# Side-chain replacements in a minibinder against an OprF membrane domain

A lysine set among small and nonpolar side chains is the most distinctive residue of this site on the OprF membrane domain protein of Ornithobacterium rhinotracheale.

Target sequence: MKKFLIVGALAIAGVMSAQTQKGNVVISGKSGLGYENVSIKDVDGSTNKFDFAVGAGYFVADNLSIGAEAEVSSIKASGSDAVNLYSFLPSVSYYFGQTNARPYLKGQVGLAGASASGTTKTGLALGAEAGVAYFFTNNFAANINLGYKNLKIDQVKTNTFNTGVGLAVFF

Starting binder, 65 residues: SKETIIINQYFGKIDPKDIKKLIELAKKYKDKDPDIYDTIILAMFGIMAQNQGIIRITTITVEDN

Predicted complex (target, then binder):
Amino acid sequence: MKKFLIVGALAIAGVMSAQTQKGNVVISGKSGLGYENVSIKDVDGSTNKFDFAVGAGYFVADNLSIGAEAEVSSIKASGSDAVNLYSFLPSVSYYFGQTNARPYLKGQVGLAGASASGTTKTGLALGAEAGVAYFFTNNFAANINLGYKNLKIDQVKTNTFNTGVGLAVFF
Amino acid sequence: SKETIIINQYFGKIDPKDIKKLIELAKKYKDKDPDIYDTIILAMFGIMAQNQGIIRITTITVEDN
């Protein structure tokens, strides 16, 4: 079977299918993944950090997905133990519009926490995100987004607002 | 009581002044309430470790009784 016919059939099927059609799966990632080395003026040596985040979802109805996002991060200063951070956020997303530029909303609830040197603290996380997904093909989109996250661990609460970009594959 | 600190990040970079504010807040609790101290330190490292976003603004609130 010719390779071009298979790729062509997948692309045509993607165009004939809505990008967010019921039954499709989405796998997503956000910008900022990677490794970074940081030196702080008042601290000898350097600090290494790593951040990895991924999302997955399933379209239970046209334009409506249920899924989750997971993030793991690590930061380590020279000569000390790493601080590890994690989150797992069940998520619901809805996509609007009928063009390749699709506004969307996402709501999230789950857990986030950190551990270092045998101590682990976990708290409740709530999140919301709004953005526009641009579909370069029916299987591939980039987005710009505005996010909000609330995290409470014991007597400490954080509210985070962020802007960013992401990538997603739909199939 | 209730204390609030705002941390601004641009492309994952944090102003050293904001880190100093977090450390000073944590120090208030080091002998007073070690659990709050530990939680503030972990939150600080969480903010430092996460690179997501172009602009990120985090408000940290500590409530003690």

That lysine, K121, faces the binder's second helix, while the binder's second strand pairs with the target from Q155 to T163. Names such as K121 always denote target residues; binder residues are given by position. All structures are predicted, and each effect is judged by computation on the modelled interface, without measurement. Each variant is compared with the parent, the best design so far, and its replacements are carried forward only where stated.

## 1. Position 20

K to R at position 20 alters a first-helix residue with no steady target contact. The variant is predicted to bind as well as the parent. Arginine likewise makes no lasting contact and preserves the charge.

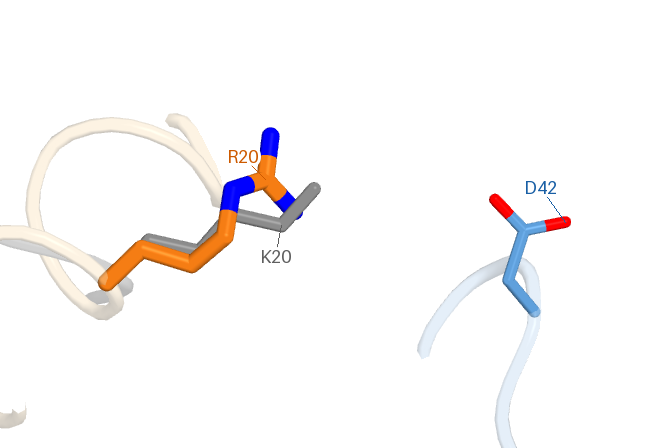
K to R at position 20 near D42, with the old side chain gray, the new one orange and target residues blue. Only one of the repeated predictions is pictured each time, with dashes for its possible hydrogen bonds; the description keeps to bonds found in a majority of the models.

## 2. Position 62

V to D at position 62 replaces a strand residue that grazes Q155 and V156. The model treats this as a major downgrade to binding. No reliable pose emerges, so the cause is uncertain; aspartate's charge and low strand propensity may disrupt the pairing.

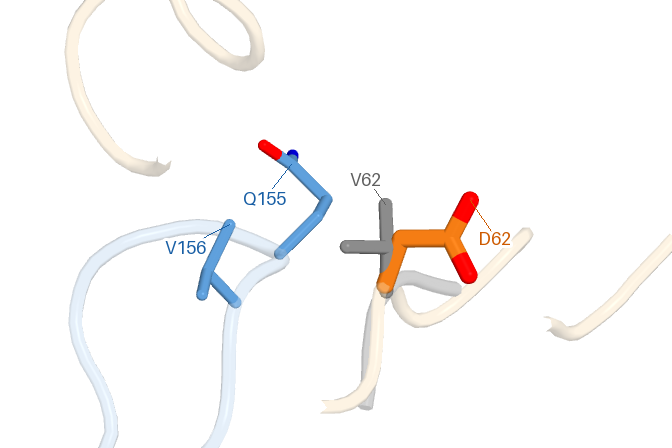
V to D at position 62, with Q155 and V156.

## 3. Position 51

N to V at position 51 changes a loop residue that hydrogen-bonds to E36 and K49 and, through its backbone, to D51. Predicted affinity stands level with the parent's. Valine packs against K49 and D51 and keeps the backbone bond, while position 52 gains contacts, which may offset the lost bonds.

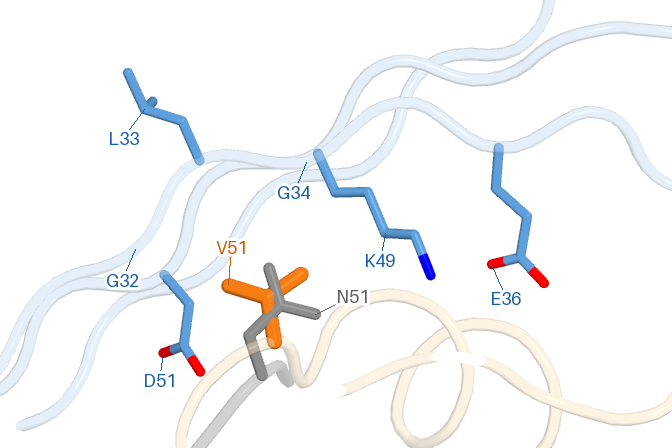
N to V at position 51, with E36, K49 and D51.

## 4. Position 54

I to H at position 54 replaces a loop residue that pairs with the T163 backbone and rests on G164. Modelled recognition of the target is intact. Histidine only brushes T163 and V165, suggesting that the old contacts are dispensable, though other bonds also rearrange.

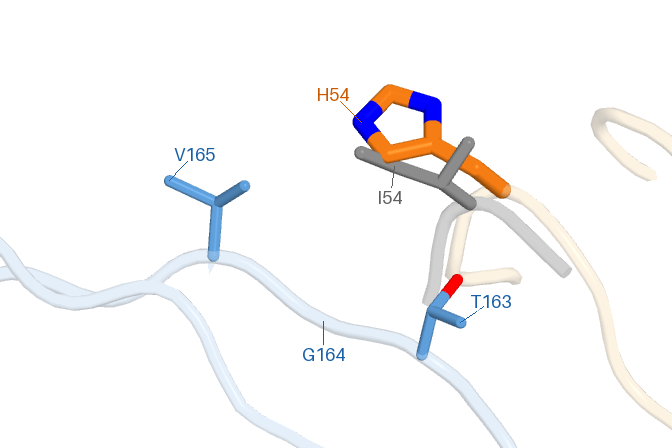
I to H at position 54, with T163, G164 and V165.

## 5. Positions 38, 40 and 51

This variant combines D to N at position 38, I to T at position 40 and N to D at position 51. The first two originals skim K121 and V156, respectively; the third bonds to E36, K49 and D51. Predicted binding weakens. The new aspartate lies near target D51, so repulsion is plausible, but its effect is not isolated.

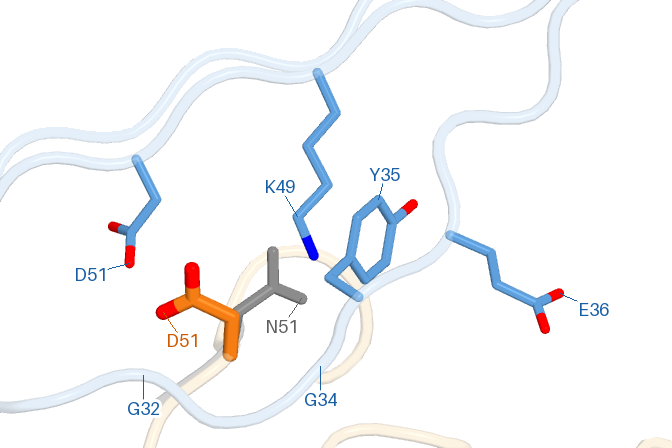
N to D at position 51, with E36, K49 and D51.

## 6. Positions 42 and 48

L to P at position 42 and M to E at position 48 alter helix residues, the leucine lying against A114 and K121, the methionine against I75. Introducing both lowers computed affinity. Proline touches V83 and A114 but not K121, and glutamate loses I75. Helix distortion, lost nonpolar contact or both could be responsible.

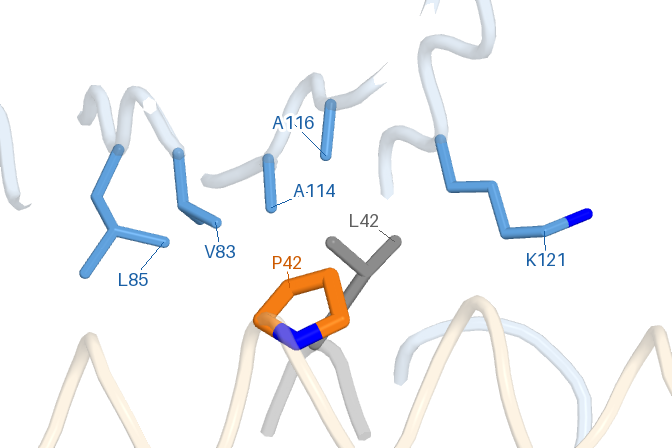
L to P at position 42, with V83, A114 and K121.

## 7. Positions 45 and 49

F to K at position 45 accompanies A to L at position 49. Both originals touch I75, and the phenylalanine also covers V83. The variant is a worse predicted binder than the parent. Lysine keeps only V83; leucine reaches K49, S73, S74, I75 and L85, while position 48 loses I75. Charge on a nonpolar patch and crowding are both possible causes.

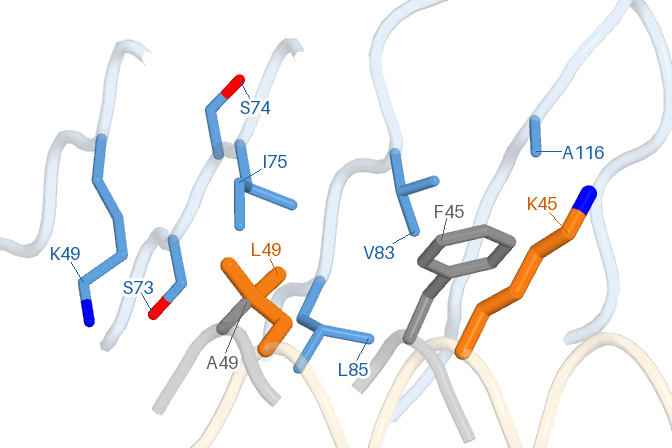
F to K at position 45 and A to L at position 49, with I75, V83 and L85.

## 8. Positions 48, 51 and 54

The replacements are M to D at position 48, N to L at position 51 and I to N at position 54. The originals contact I75 and K49; E36, K49 and D51; and T163 and G164, respectively. Together they are a steep downgrade to modelled binding. Aspartate gains a salt bridge to K49, but leucine loses the hydrogen bonds at position 51 and asparagine loses G164. No single replacement can be blamed.

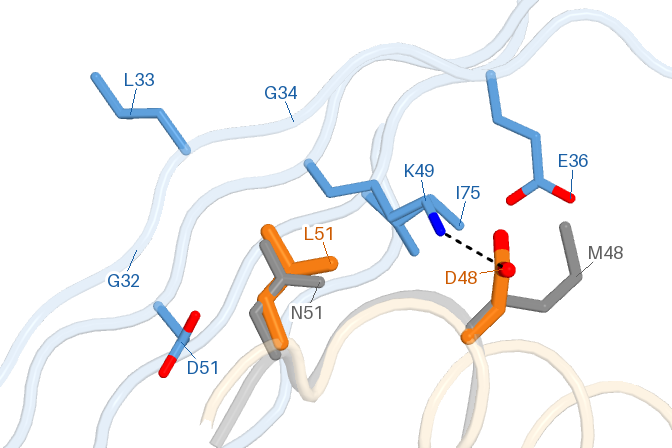
M to D at position 48 and N to L at position 51, with E36, K49 and I75.

## 9. Position 57

I to S at position 57 changes a strand residue whose backbone pairs with F161. Expected affinity matches the parent's. Serine keeps the pairing, which probably explains the tolerance.

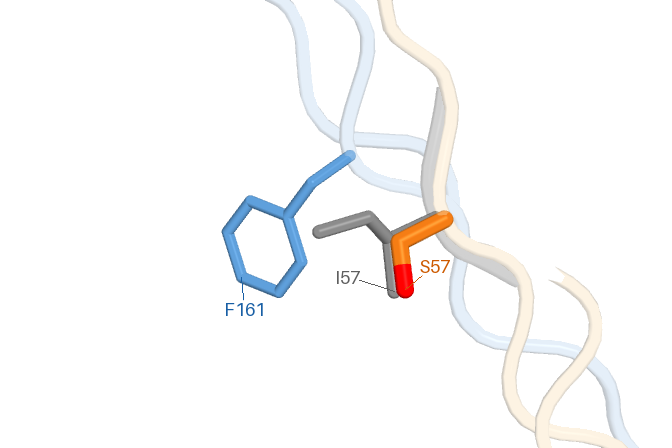
I to S at position 57, with F161.

## 10. Position 63

E to N at position 63 alters the strand where it pairs with Q155. Predicted recognition is preserved. The backbone bond persists, so the charge appears unnecessary.

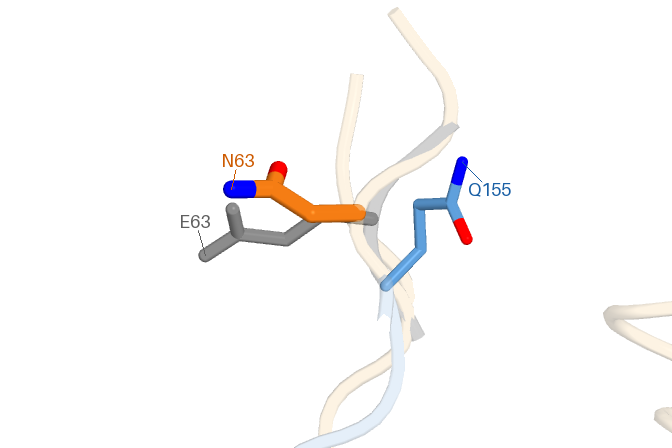
E to N at position 63, with Q155.

## 11. Position 49

A to Q at position 49 enlarges a helix residue resting on I75. Binding weakens in the model. Glutamine touches K49, S73, I75 and L85 and hydrogen-bonds to D51, yet positions 48, 51 and 58 lose the same contacts as in variant 7. Extra bulk here seems to displace other parts of the binder.

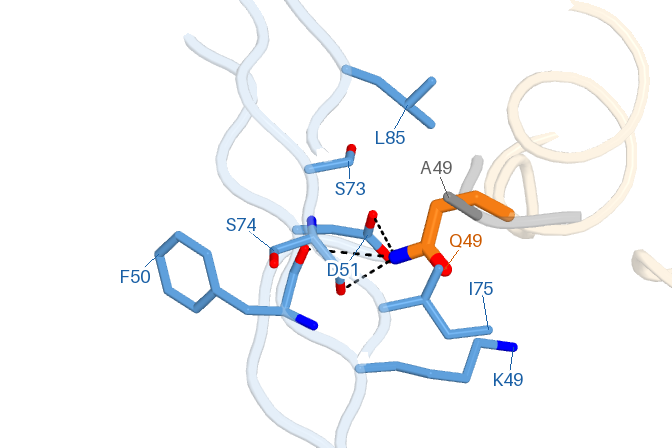
A to Q at position 49, with K49, D51, I75 and L85.

## 12. Positions 53, 56 and 58

G to D at position 53 joins R to L at position 56 and T to N at position 58. Glycine skims S31, T163 and G164; arginine lies on T160 and N162; threonine touches T158 and bonds to T160. Introducing the three sharply lowers predicted affinity. Local contacts largely survive and explain little, though the loop may need glycine's flexibility.

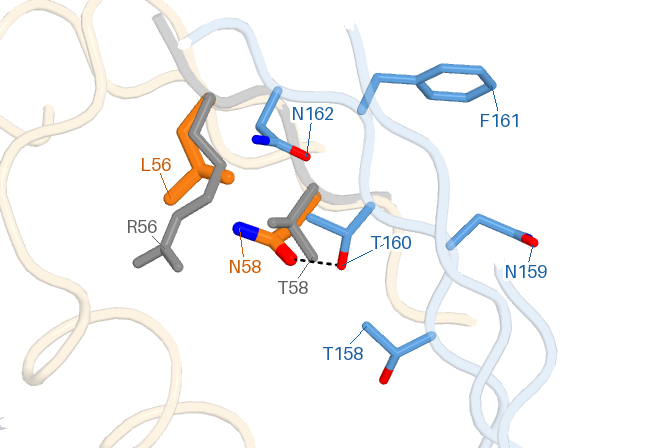
R to L at position 56 and T to N at position 58, with T158, T160 and N162.

## 13. Positions 42, 48 and 56

This variant carries L to F at position 42, M to P at position 48 and R to I at position 56. The originals contact A114 and K121; I75 and K49; and T160 and N162, respectively. It is predicted to be a far worse binder. Phenylalanine retains only A114, isoleucine only N162, and proline merely grazes K49. Positions 49 and 51 also lose contacts, consistent with proline distorting the helix.

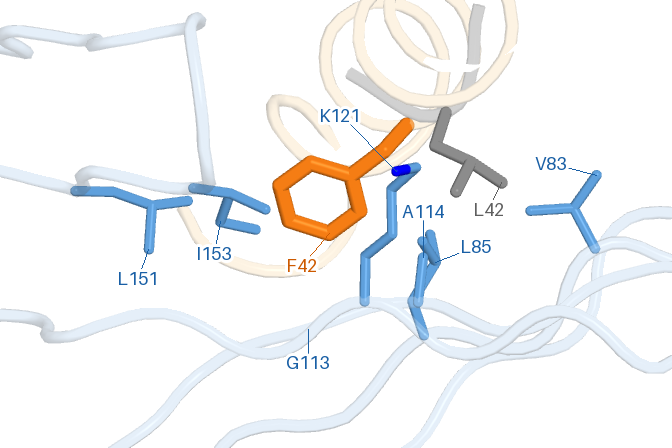
L to F at position 42, with V83, A114 and K121.

## 14. Positions 35 and 57

D to S at position 35, which brushes K121, accompanies I to V at position 57, which pairs with F161. The pair is neutral for computed binding. Serine hydrogen-bonds to K121 and valine maintains the pairing, so little seems to be lost.

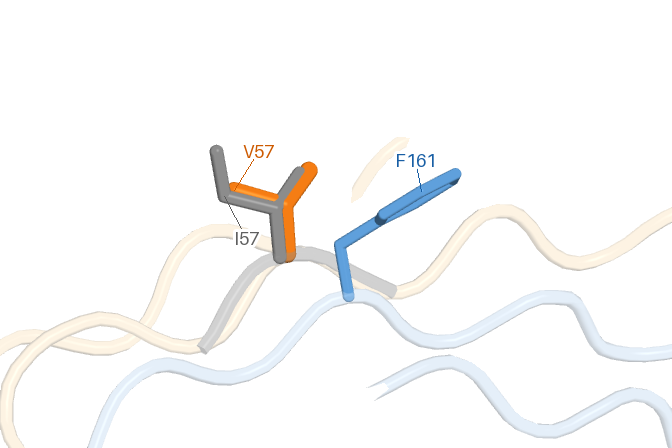
I to V at position 57, with F161.

## 15. Position 42

L to F at position 42 alone replaces the leucine lying against A114 and K121. Predicted affinity stands above the parent's, and this variant becomes the parent. The ring keeps both contacts and adds S115, A116 and T119, while K121 trades a hydrogen bond with position 39 for a salt bridge with position 35. Broader coverage of these small side chains probably helps, and the companion replacements likely account for the decline in variant 13.

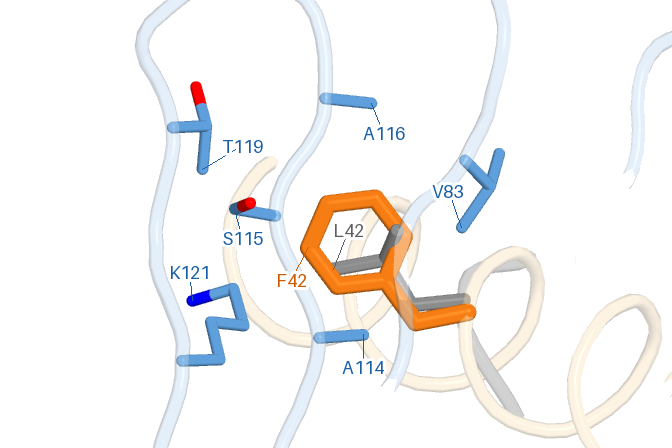
L to F at position 42, with A114, S115, A116, T119 and K121.

## 16. Positions 16 and 54

P to S at position 16, which touches target I40, comes with I to P at position 54, which pairs with T163. Modelled recognition is better, and both are carried forward. Serine only brushes D42 and proline only brushes T163, so contacts do not explain the gain. Proline might stiffen the loop favorably.

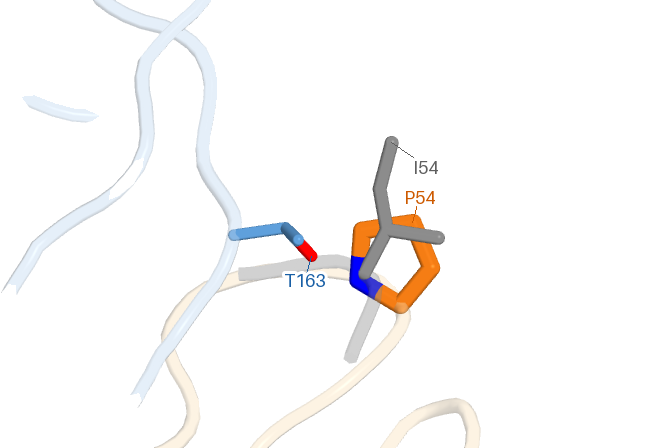
I to P at position 54, with T163.

## 17. Positions 35, 49 and 50

The replacements are D to N at position 35, A to L at position 49 and Q to E at position 50. The originals form a salt bridge with K121, rest on I75 and touch E71, respectively. Predicted binding weakens greatly. Asparagine hydrogen-bonds to K121 and D154, leucine again spreads from K49 to L85, and glutamate loses E71. Crowding, like-charge repulsion and the lost salt bridge may each contribute.

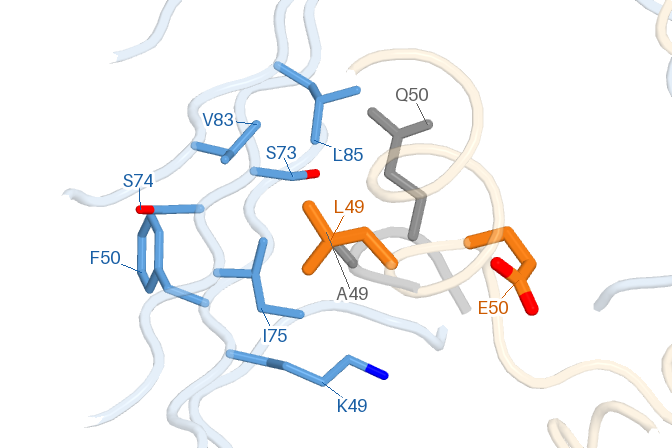
A to L at position 49 and Q to E at position 50, with K49, S73, I75 and L85.

## 18. Positions 16, 52 and 57

S to P at position 16 restores the starting residue, alongside Q to S at position 52 and I to T at position 57. In the parent, serine grazes D42, glutamine has no steady contact and isoleucine pairs with F161. Introducing these raises predicted affinity, and all are kept. Proline has no lasting contact, threonine preserves the pairing and the new serine skims N162. Position 53 gains a backbone hydrogen bond to N162, suggesting a better-seated loop, though no replacement is isolated.

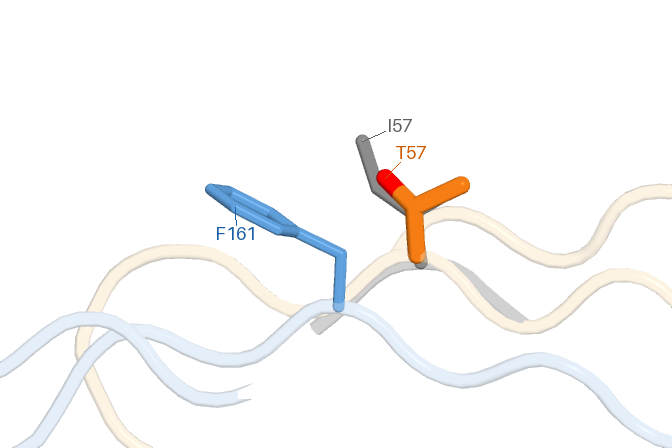
I to T at position 57, with F161.

## The resulting design

Variant 18 is the best overall, with a confidently modelled interface and far stronger predicted binding than the start. It differs by L to F at position 42, Q to S at position 52, I to P at position 54 and I to T at position 57.

Final sequence: SKETIIINQYFGKIDPKDIKKLIELAKKYKDKDPDIYDTIIFAMFGIMAQNSGPIRTTTITVEDN

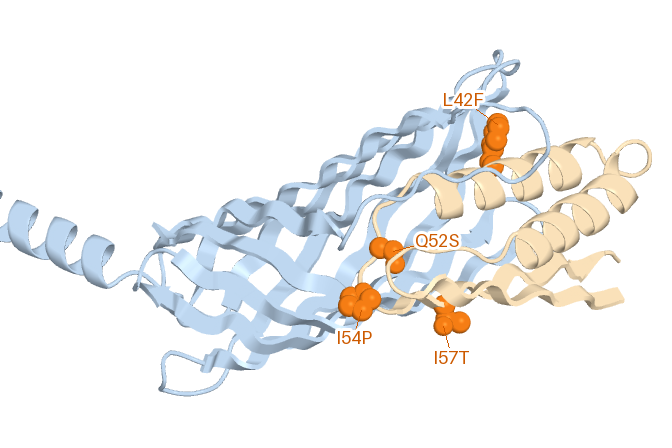
The whole final complex, with the target pale blue, the binder pale orange and side chains differing from the start as orange spheres.

## What the target wants

The predictions favor a helix lying across the target's sheet and a strand pairing with Q155 to T163. In the helix, phenylalanine at position 42 has the clearest support, covering A114 to A116, T119 and K121. Position 49 favors a small alanine against I75. The best design also keeps nonpolar residues at positions 45 and 48 near I75, and aspartate at position 35 opposite K121, although serine there appears tolerated.

The strand binds largely through its backbone at positions 55, 57, 59, 61 and 63. Positions 57 and 63 accept other side chains, whereas position 62 favors valine over aspartate beside V156. The best connecting loop has serine, glycine and proline at positions 52 to 54.

The predictions argue most directly against bulk at position 49 and aspartate at position 62. Combined replacements also caution against proline at positions 42 and 48, charge at positions 45 and 48, loss of glycine at position 53, and acidic residues facing target D51 or E71.